# Mutating a nanobody against a Tissierellia Veg protein

The target was the Veg protein of a Tissierellia bacterium, or possibly one domain of it. Its binding site combined a helix near the N-terminus, a second helical stretch, and neighbouring loops and strands. Every structure and binding effect described here was computed, and none was measured in a lab.

Target: MNTVKTLQDIRRTMEDLIGEQVQLRTDKGRKRIIIKEGIVTATYPSLFVVDVGEGSRERMVSFSYADIVTETVIVTLLHGEMPQ

Starting nanobody: QVQLQESGGGLVQAGGSLRLSCAASAAISGRGLMGWYRQAPGKERAAAAAAGGDGSTSAADSVKGRFTISRDNAKNTVYLQMNSLKPEDTAVYYCAAALGSKPDTDYWGQGTQVTVSS

Predicted complex (target, then binder):
């Protein structure tokens, strides 16, 4: 029955990314793209948290799963990309 | 086991409005993630709107500003208000829920047809 990526698939994917470096891309329209990169630090039932700080500075930003579902925010796993 | 039942679909003129409802057979956890998906003829099912248990909401680009998702947890019901309807909004609309715990499966309704005529 379920032939498309499910709500649970999205939640599970983000849970599996805890500790991993990711890129979060939001397309705001009018060629305005906002990109953040950081390490997923925690997940919660409706949101996840990414440390987008640089160097030793921590900066925690939350992202809603709702925005992932609608593809308002697109998450990409980064691999071996340093320094961040 | 949770069952989801959609209602509110039908035939409407372009520019019109419809309100879809999705009733759950049991309490939906406040931690649950809910969504409305749609499948137009010849296309893959895609998310139109989603809501988290924390009150966060989102709509896909194609319907942003026209569709609004809302939840009434006391009634175990989620709604999709569809305004300024266009013929390209014609699709079967499905309610979906993930309850925030294992097993890793979504619950789906059977779908309700929305047809927008010009």
């Amino acid at each position: 029955m379920n032939t498309v990526k499910t709500l649970q698939d999205i939640r599970r994917t983000m849970e599996d990314l805890i500790g991993e470096q990711v890129q979060l891309r939001t397309d705001k329209g009018r060629k305005r793209i906002i990109i953040k990169e950081g390490i997923v630090t925690a997940t919660y039932p409706s949101l996840f948290v990414v440390d987008v700080g640089e160097g030793s500075r921590e900066r925690m930003v939350s992202f809603s799963y709702a925005d992932i579902v609608t593809e308002t925010v697109i998450v990409t796993l980064l691999h071996g990309e340093m320094p961040q | 086991q949770v069952q989801l039942q959609e209602s509110g679909g039908g035939l409407v003129q372009a520019g019109g409005s419809l309100r879809l409802s999705c009733a759950a057979s049991a309490a939906i956890s406040g931690r649950g993630l809910m969504g409305w998906y749609r499948q137009a003829p010849g296309k893959e099912r895609a998310a139109a709107a989603a809501a988290g248990g924390d009150g966060s909401t989102s709509a896909a680009d194609s319907v942003k500003g026209r569709f609004t998702i809302s939840r009434d947890n006391a009634k175990n019901t989620v709604y999709l208000q569809m305004n300024s309807l266009k013929p390209e909004d014609t699709a079967v609309y499905y309610c979906a829920a993930a309850l925030g715990s294992k097993p890793d499966t979504d619950y789906w309704g059977q779908g309700t047809q929305v047809t927008v005529s010009s």

Numbering runs sequentially along each chain, not by an antibody scheme, and residues are the binder's unless labelled as the target's. A script chose the mutations. Each mutant was compared with the template, meaning the best design so far.

## The CDRs across both helices

Let's talk about L33A, S56P and D104R. L33 in CDR1 packed against target L7 and Y65, S56 in CDR2 grazed target S64 and A66, and D104 in CDR3 formed a salt bridge with target R12. The set was predicted to hurt binding badly, and no reliable pose emerged. Shrinking a hydrophobic contact and facing arginine with arginine were both plausible causes.

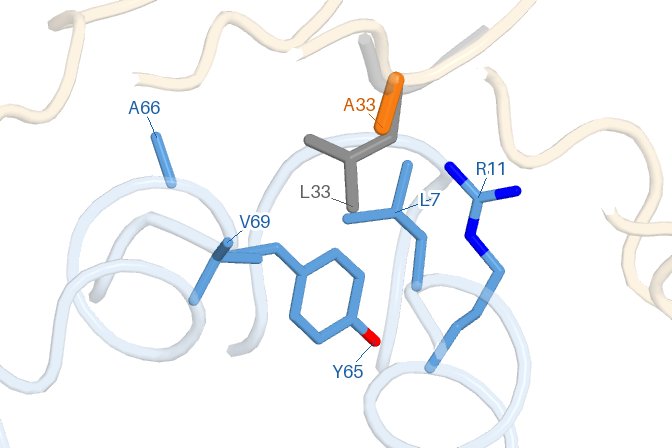
L33A overlaid on the template's pose near target L7 and Y65, with the old side chain gray, the new one orange and target residues blue. The close-ups each come from a single predicted structure, whose polar contacts are dashed; some don't hold up in repeat predictions, and the text doesn't count them.

The next mutant carried R31P, S58R and D104P. R31 in CDR1 touched target P45, and its backbone hydrogen-bonded to target R11. S58 in CDR2 sat against target A66, D67 and T70, hydrogen-bonding to target D67, T70 and T72, while D104 held its salt bridge. This variant lost much of its predicted affinity and could not be placed with confidence. Arginine may have been too long for the serine's niche, or the prolines may have distorted their loops.

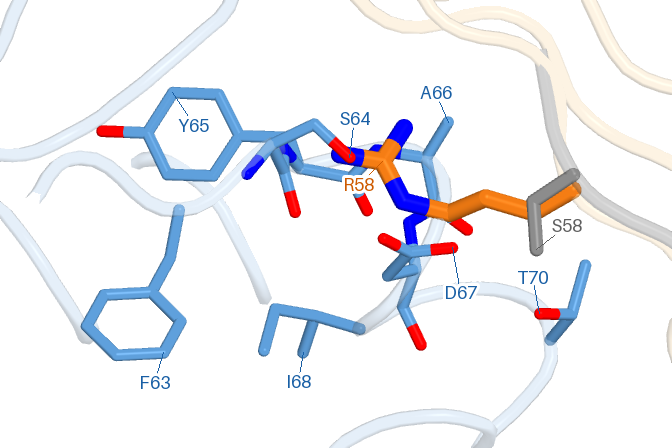
S58R overlaid on the template's pose, near target A66, D67 and T70.

D54M replaced a CDR2 residue resting on target S46, and K102Q a CDR3 residue with no lasting contact. With these, the target was expected to be held far more weakly. M54 only skimmed target S46 and L47, Q102 stayed unengaged, and R31 left target P45. New hydrogen bonds from S56 and D106 did not compensate. Methionine may have suited this partly polar patch poorly.

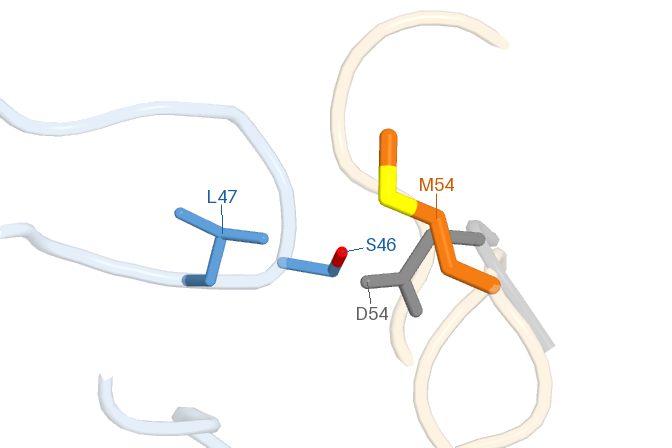
D54M beside target S46 and L47.

A50T, S58R and T105K came together. A50 in CDR2 lay on target A66 and V69, next to the hydrogen bonds of S58, and T105 in CDR3 brushed target Q8. Of the two designs, the template was the better predicted binder by far. The mutant had no trustworthy pose, perhaps because both CDR2 replacements crowded the same helix.

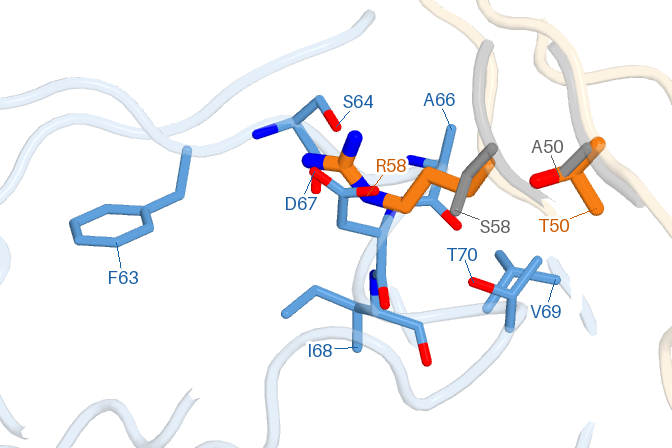
S58R and A50T overlaid on the template's pose, near target A66, D67, V69 and T70.

Now take S56G and G100R. S56 was a marginal contact, and G100 in CDR3 only grazed target Q8 and R11. The pair hurt predicted binding. G56 stayed marginal, R100 reached target P45, and the CDR3 backbone gained hydrogen bonds to target Q8 and R12, but R31 lost its bond to target R11. Rearranging the loop may have cost more than the new contacts repaid.

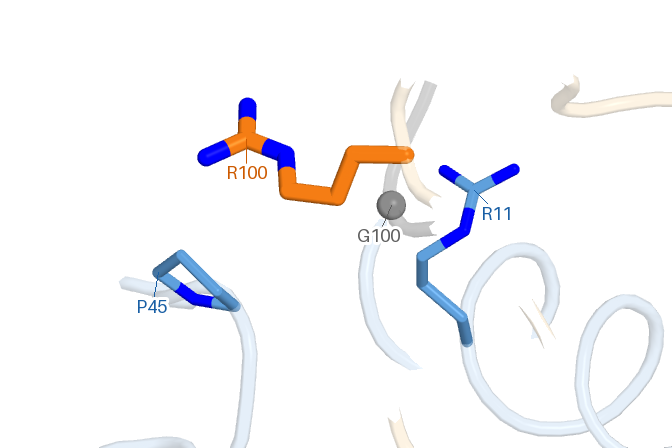
G100R with target R11 and P45.

Another mutant combined L33E, T57A and A59V. Unlike the well-packed L33, the two CDR2 residues made only light contact, T57 with target A66 and D67, and A59 with target T70 and T72. Modelled affinity dropped sharply, and no dependable pose was found. Burying a carboxylate against target L7 and Y65 was the likeliest problem.

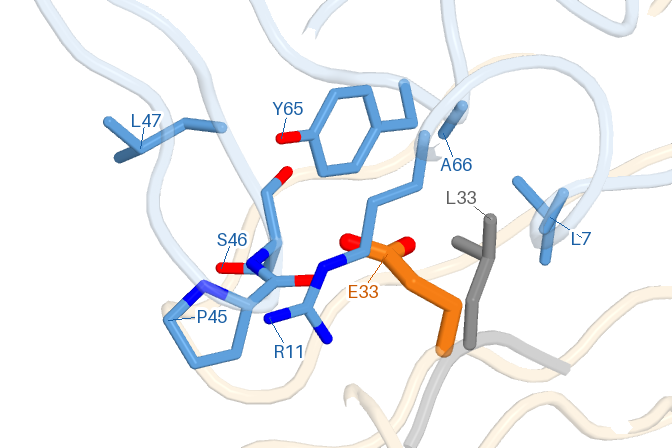
L33E among target L7, R11 and Y65.

G53I and D106E were tried next. The backbone of G53 in CDR2 hydrogen-bonded to target S46, while D106 in CDR3 packed on target T6 and L7 and bonded to the backbone of target L7 and Q8. The predicted hold on the target weakened. I53 kept its bond and added contact with target P45, but E106 let go of target L7, R31 lost both contacts, and the D104 salt bridge disappeared. Aspartate is well suited to capping exposed backbone NH groups at the start of a helix, and glutamate may have been too long for that job.

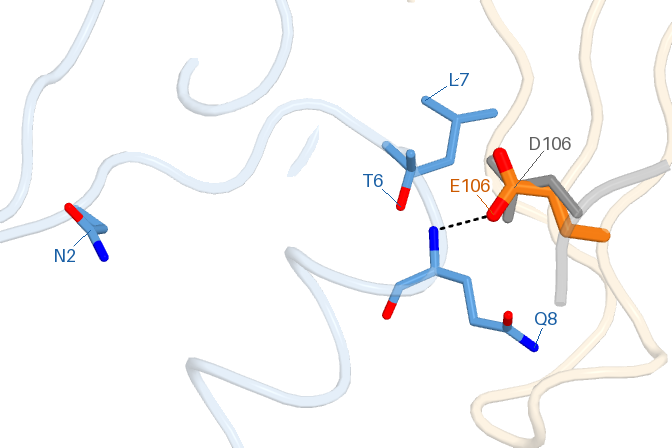
D106E beside target T6, L7 and Q8.

## CDR2 and the rim of CDR3

S58I removed the hydroxyl serving target D67, T70 and T72, and P103A changed a CDR3 residue that skimmed target Q8. Between template and mutant, the prediction strongly favoured the template. The mutant's placement was unreliable, plausibly because isoleucine could not replace the serine's side-chain hydrogen bonds.

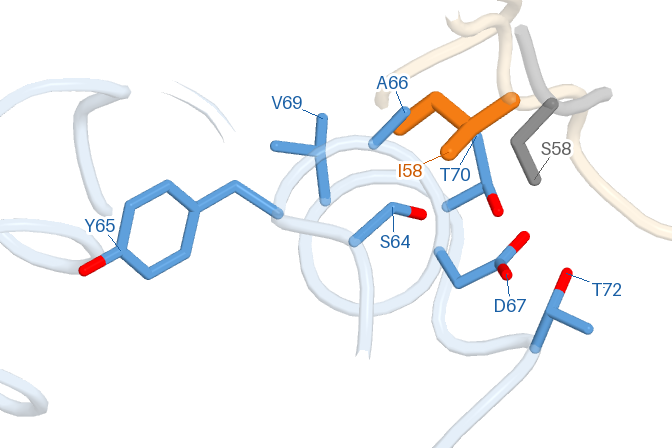
S58I overlaid on the template's pose, near target D67, T70 and T72.

Consider S58K and T105S, which changed that same hydrogen-bonding serine and the threonine brushing target Q8. They were predicted to hurt binding severely, again with no convincing pose. Lysine might have seemed a natural partner for target D67, but the site apparently needed a short side chain more than a positive charge.

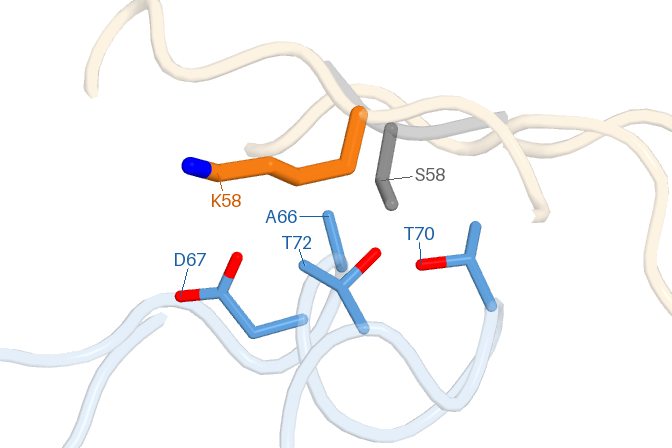
S58K with target A66, D67, T70 and T72.

S56K and D104E altered the light contact with target S64 and A66 and the salt bridge to target R12. This variant roughly kept its predicted affinity. K56 packed on target S64 and formed a salt bridge with target D67, while E104 retained only a backbone hydrogen bond to target R12. One ion pair may simply have offset the loss of the other, and the template stayed.

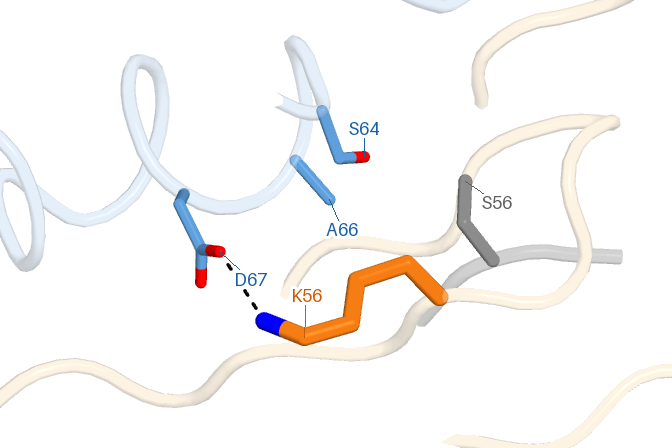
S56K near target S64, A66 and D67.

Then came R31V, A98N and T105G. R31 touched target R11 and P45, A98 in CDR3 packed on target L7 and Q8, and T105 lay lightly against target Q8. With these, the target was expected to be held more tightly, and the mutant became the template. N98 kept the alanine's packing and added a hydrogen bond to target R11. V31 made no steady contact, G105 remained peripheral, and G53 lost its bond to target S46, but L33 reached target V69 and D106 bonded to target T6. The asparagine's amide was an attractive explanation, although no mutant isolated it.

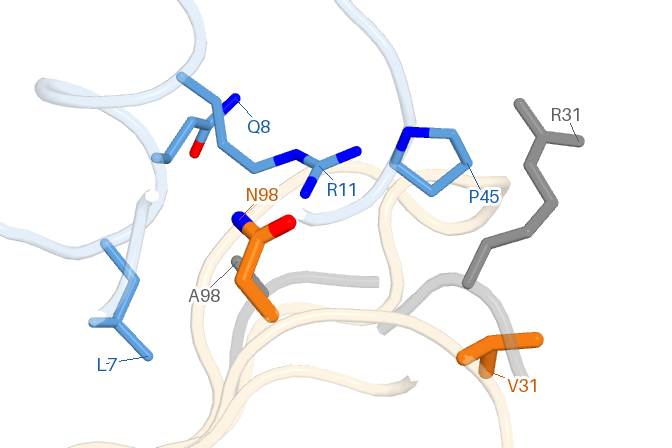
A98N and R31V with target L7, Q8, R11 and P45.

T57S and G105S followed, at positions that just grazed target A66 and D67, and target Q8, respectively. Of the two designs, the mutant was the better predicted binder, and it took over as template. Both serines stayed peripheral, while D54 gained a hydrogen bond to target S64 and D106 lost one to the backbone of target L7. Any benefit was probably indirect, perhaps from CDR2 settling differently. Serine being acceptable at 105 also pointed to S58K as the earlier culprit.

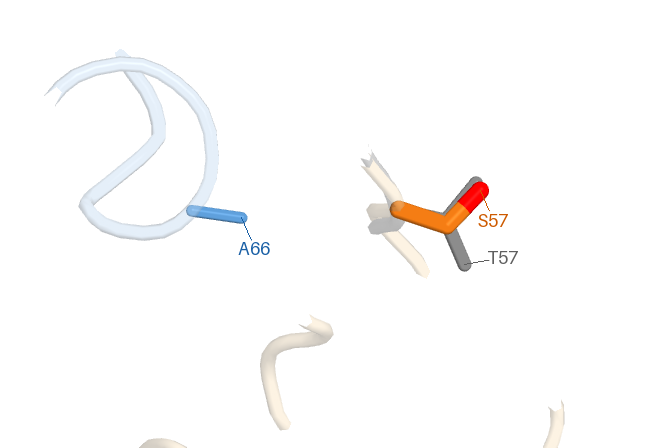
T57S near target A66.

Let's look at S56D and S105I, at the light contacts with target S64 and A66 and with target Q8. They did heavy damage to predicted binding and left no credible pose. Since K56 had paired with target D67, an aspartate there may have been repelled, though isoleucine's bulk could also have mattered.

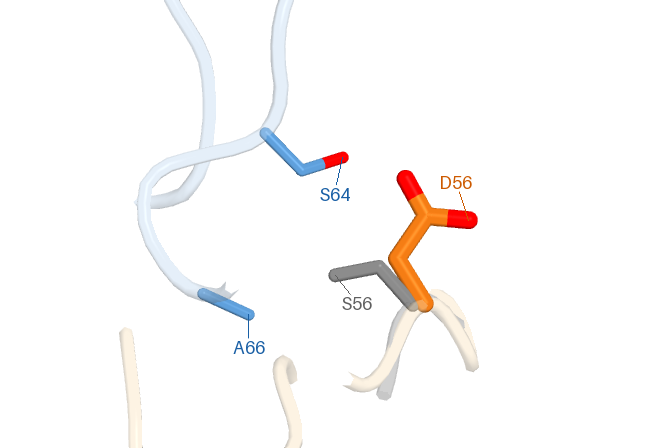
S56D overlaid on the template's pose, near target S64 and A66.

## Around the N-terminal helix and the S46 loop of the target

A50V and N98Y enlarged the alanine on target A66 and V69 and the asparagine that packed on target L7 and bonded to target R11. The variant lost a great deal of computed affinity. Y98 packed on target L7, Q8 and R11 but made no hydrogen bond. Both V50 and L33 lost target V69, and D54 lost its packing on target S46 and its bond to target S64. The extra bulk may have pried the surfaces apart.

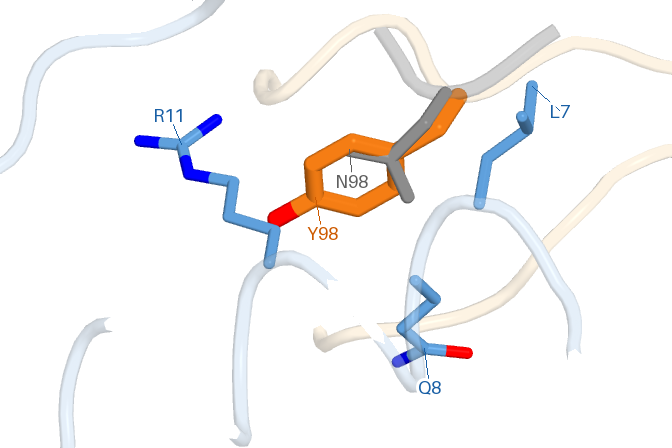
N98Y against target L7, Q8 and R11.

G35N, P103R and S105Y each replaced a glancing contact: G35 in CDR1 with target L7, P103 with target Q8 and R11, and S105 with target Q8. The expected hold was far weaker, and the pose was uncertain. Those positions may have had little spare room, and R103 brought positive charge toward target R11.

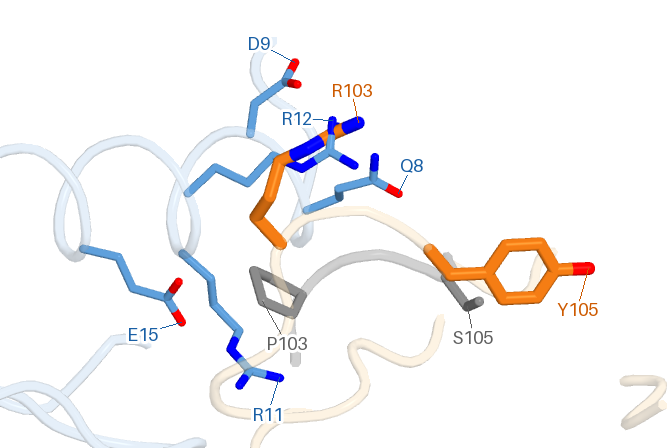
P103R and S105Y overlaid on the template's pose, near target Q8, R11 and R12.

G100Y, P103Y and D106Y put three tyrosines into CDR3. G100 had skimmed target R11 and P45, P103 had skimmed target Q8 and R11, and D106 had bonded to target T6 and the backbone of target Q8. The template was much the better predicted binder. The mutant found no secure placement, probably reflecting the lost aspartate, the crowding, or both.

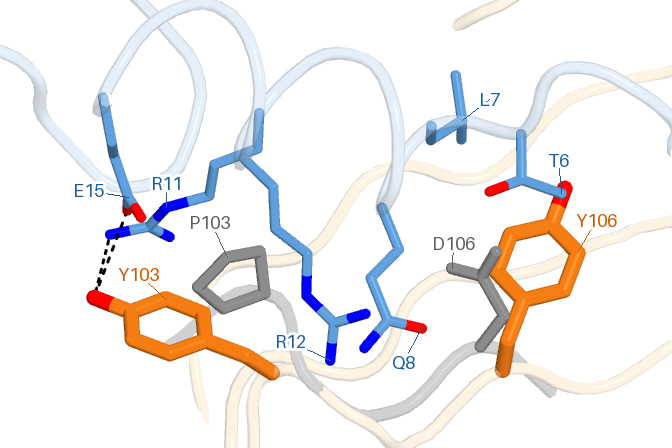
D106Y and P103Y with target T6, L7, Q8 and R11.

Turn to D54S, A96R and G100Y. D54 packed on target S46 and L47 and hydrogen-bonded to target S46 and S64, while A96 in CDR3 grazed target L7 and G100 remained marginal. Predicted binding suffered greatly, with no reliable pose. Serine may have fallen short of target S64, and arginine was an unlikely partner for target L7.

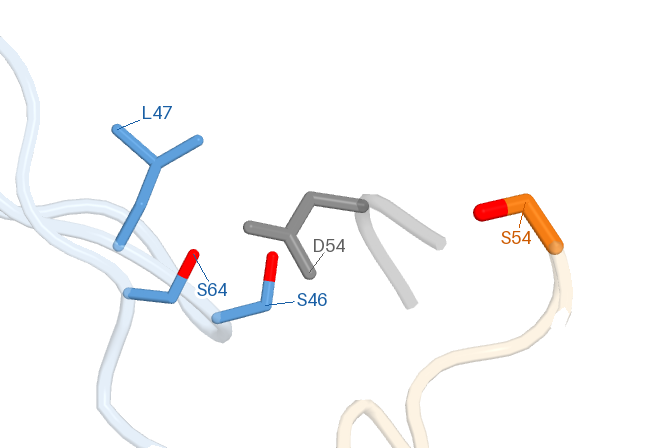
D54S overlaid on the template's pose, near target S46, L47 and S64.

L33F, N98S and D104E changed the leucine on target L7, Y65 and V69, the asparagine bonded to target R11, and an aspartate now only brushing target Q8 and R12. Predicted affinity fell steeply, and the complex could not be modelled confidently. D104E had appeared in a neutral mutant, so an oversized ring at 33 or a shortened side chain at 98 seemed more suspect.

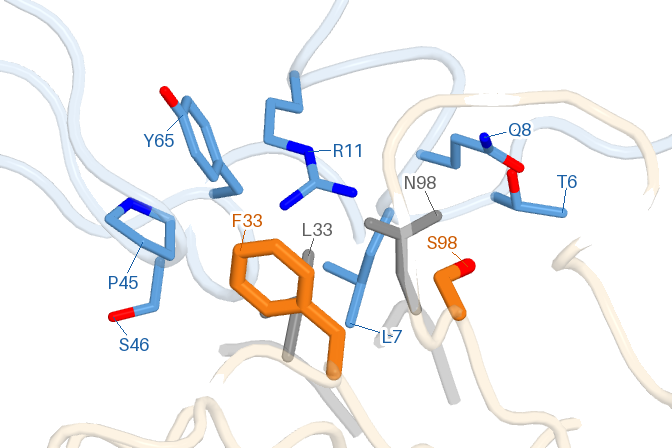
L33F and N98S near target L7, R11 and Y65.

S101G and S105L replaced a CDR3 serine with no steady contact and the one grazing target Q8. With them, the target was expected to be held much more weakly. Neither new residue engaged the target any further, D104 regained its salt bridge with target R12, and D54 lost its packing on target S46. The contacts did not explain so large a drop.

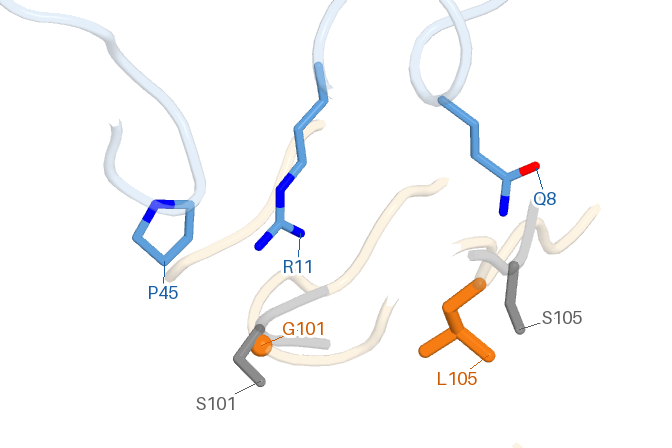
S105L and S101G with target Q8, R11 and P45.

## The whole interface

The best design was the template established by T57S and G105S. It differed from the start by R31V, T57S, A98N and T105S, bound better in the predictions, and had a confidently modelled interface.

Final nanobody: QVQLQESGGGLVQAGGSLRLSCAASAAISGVGLMGWYRQAPGKERAAAAAAGGDGSSSAADSVKGRFTISRDNAKNTVYLQMNSLKPEDTAVYYCAANLGSKPDSDYWGQGTQVTVSS

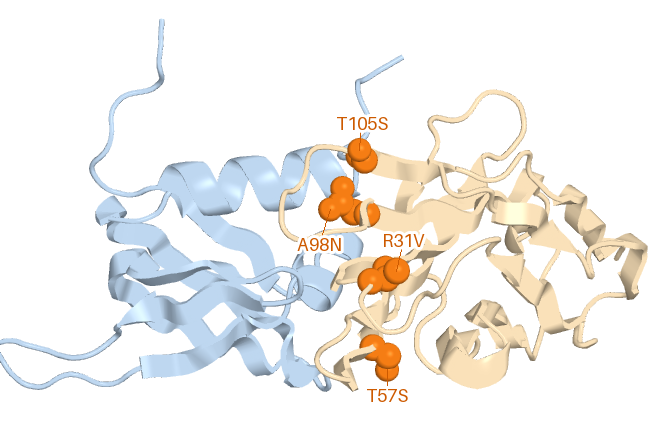
The final complex, with the target pale blue, the binder pale orange and side chains that differ from the start as orange spheres.

Because mutations always came in groups, preferences at single positions remained inferences. The predictions favoured a snug nonpolar centre: leucine at 33 on target L7, Y65 and V69, and alanine at 50 on target A66 and V69. Framework Y37 and A47 extended this packing and K64 bonded to target T72, though none of the three was varied.

Around that centre, they favoured short polar side chains: serine at 58 for target D67, T70 and T72, aspartate at 54 for target S46 and S64, asparagine at 98 for target R11, and aspartate at 106 for the start of the target's N-terminal helix. The rim did best with small residues, such as serine at 57 and 105, while arginine at 31 and the salt bridge to target R12 appeared dispensable.

The changes to avoid, on these predictions, were replacing S58 or L33, enlarging 50, 98 or 106, placing an acid at 56 near target D67, and adding bulk at 100, 103 or 105 merely because those positions made little contact.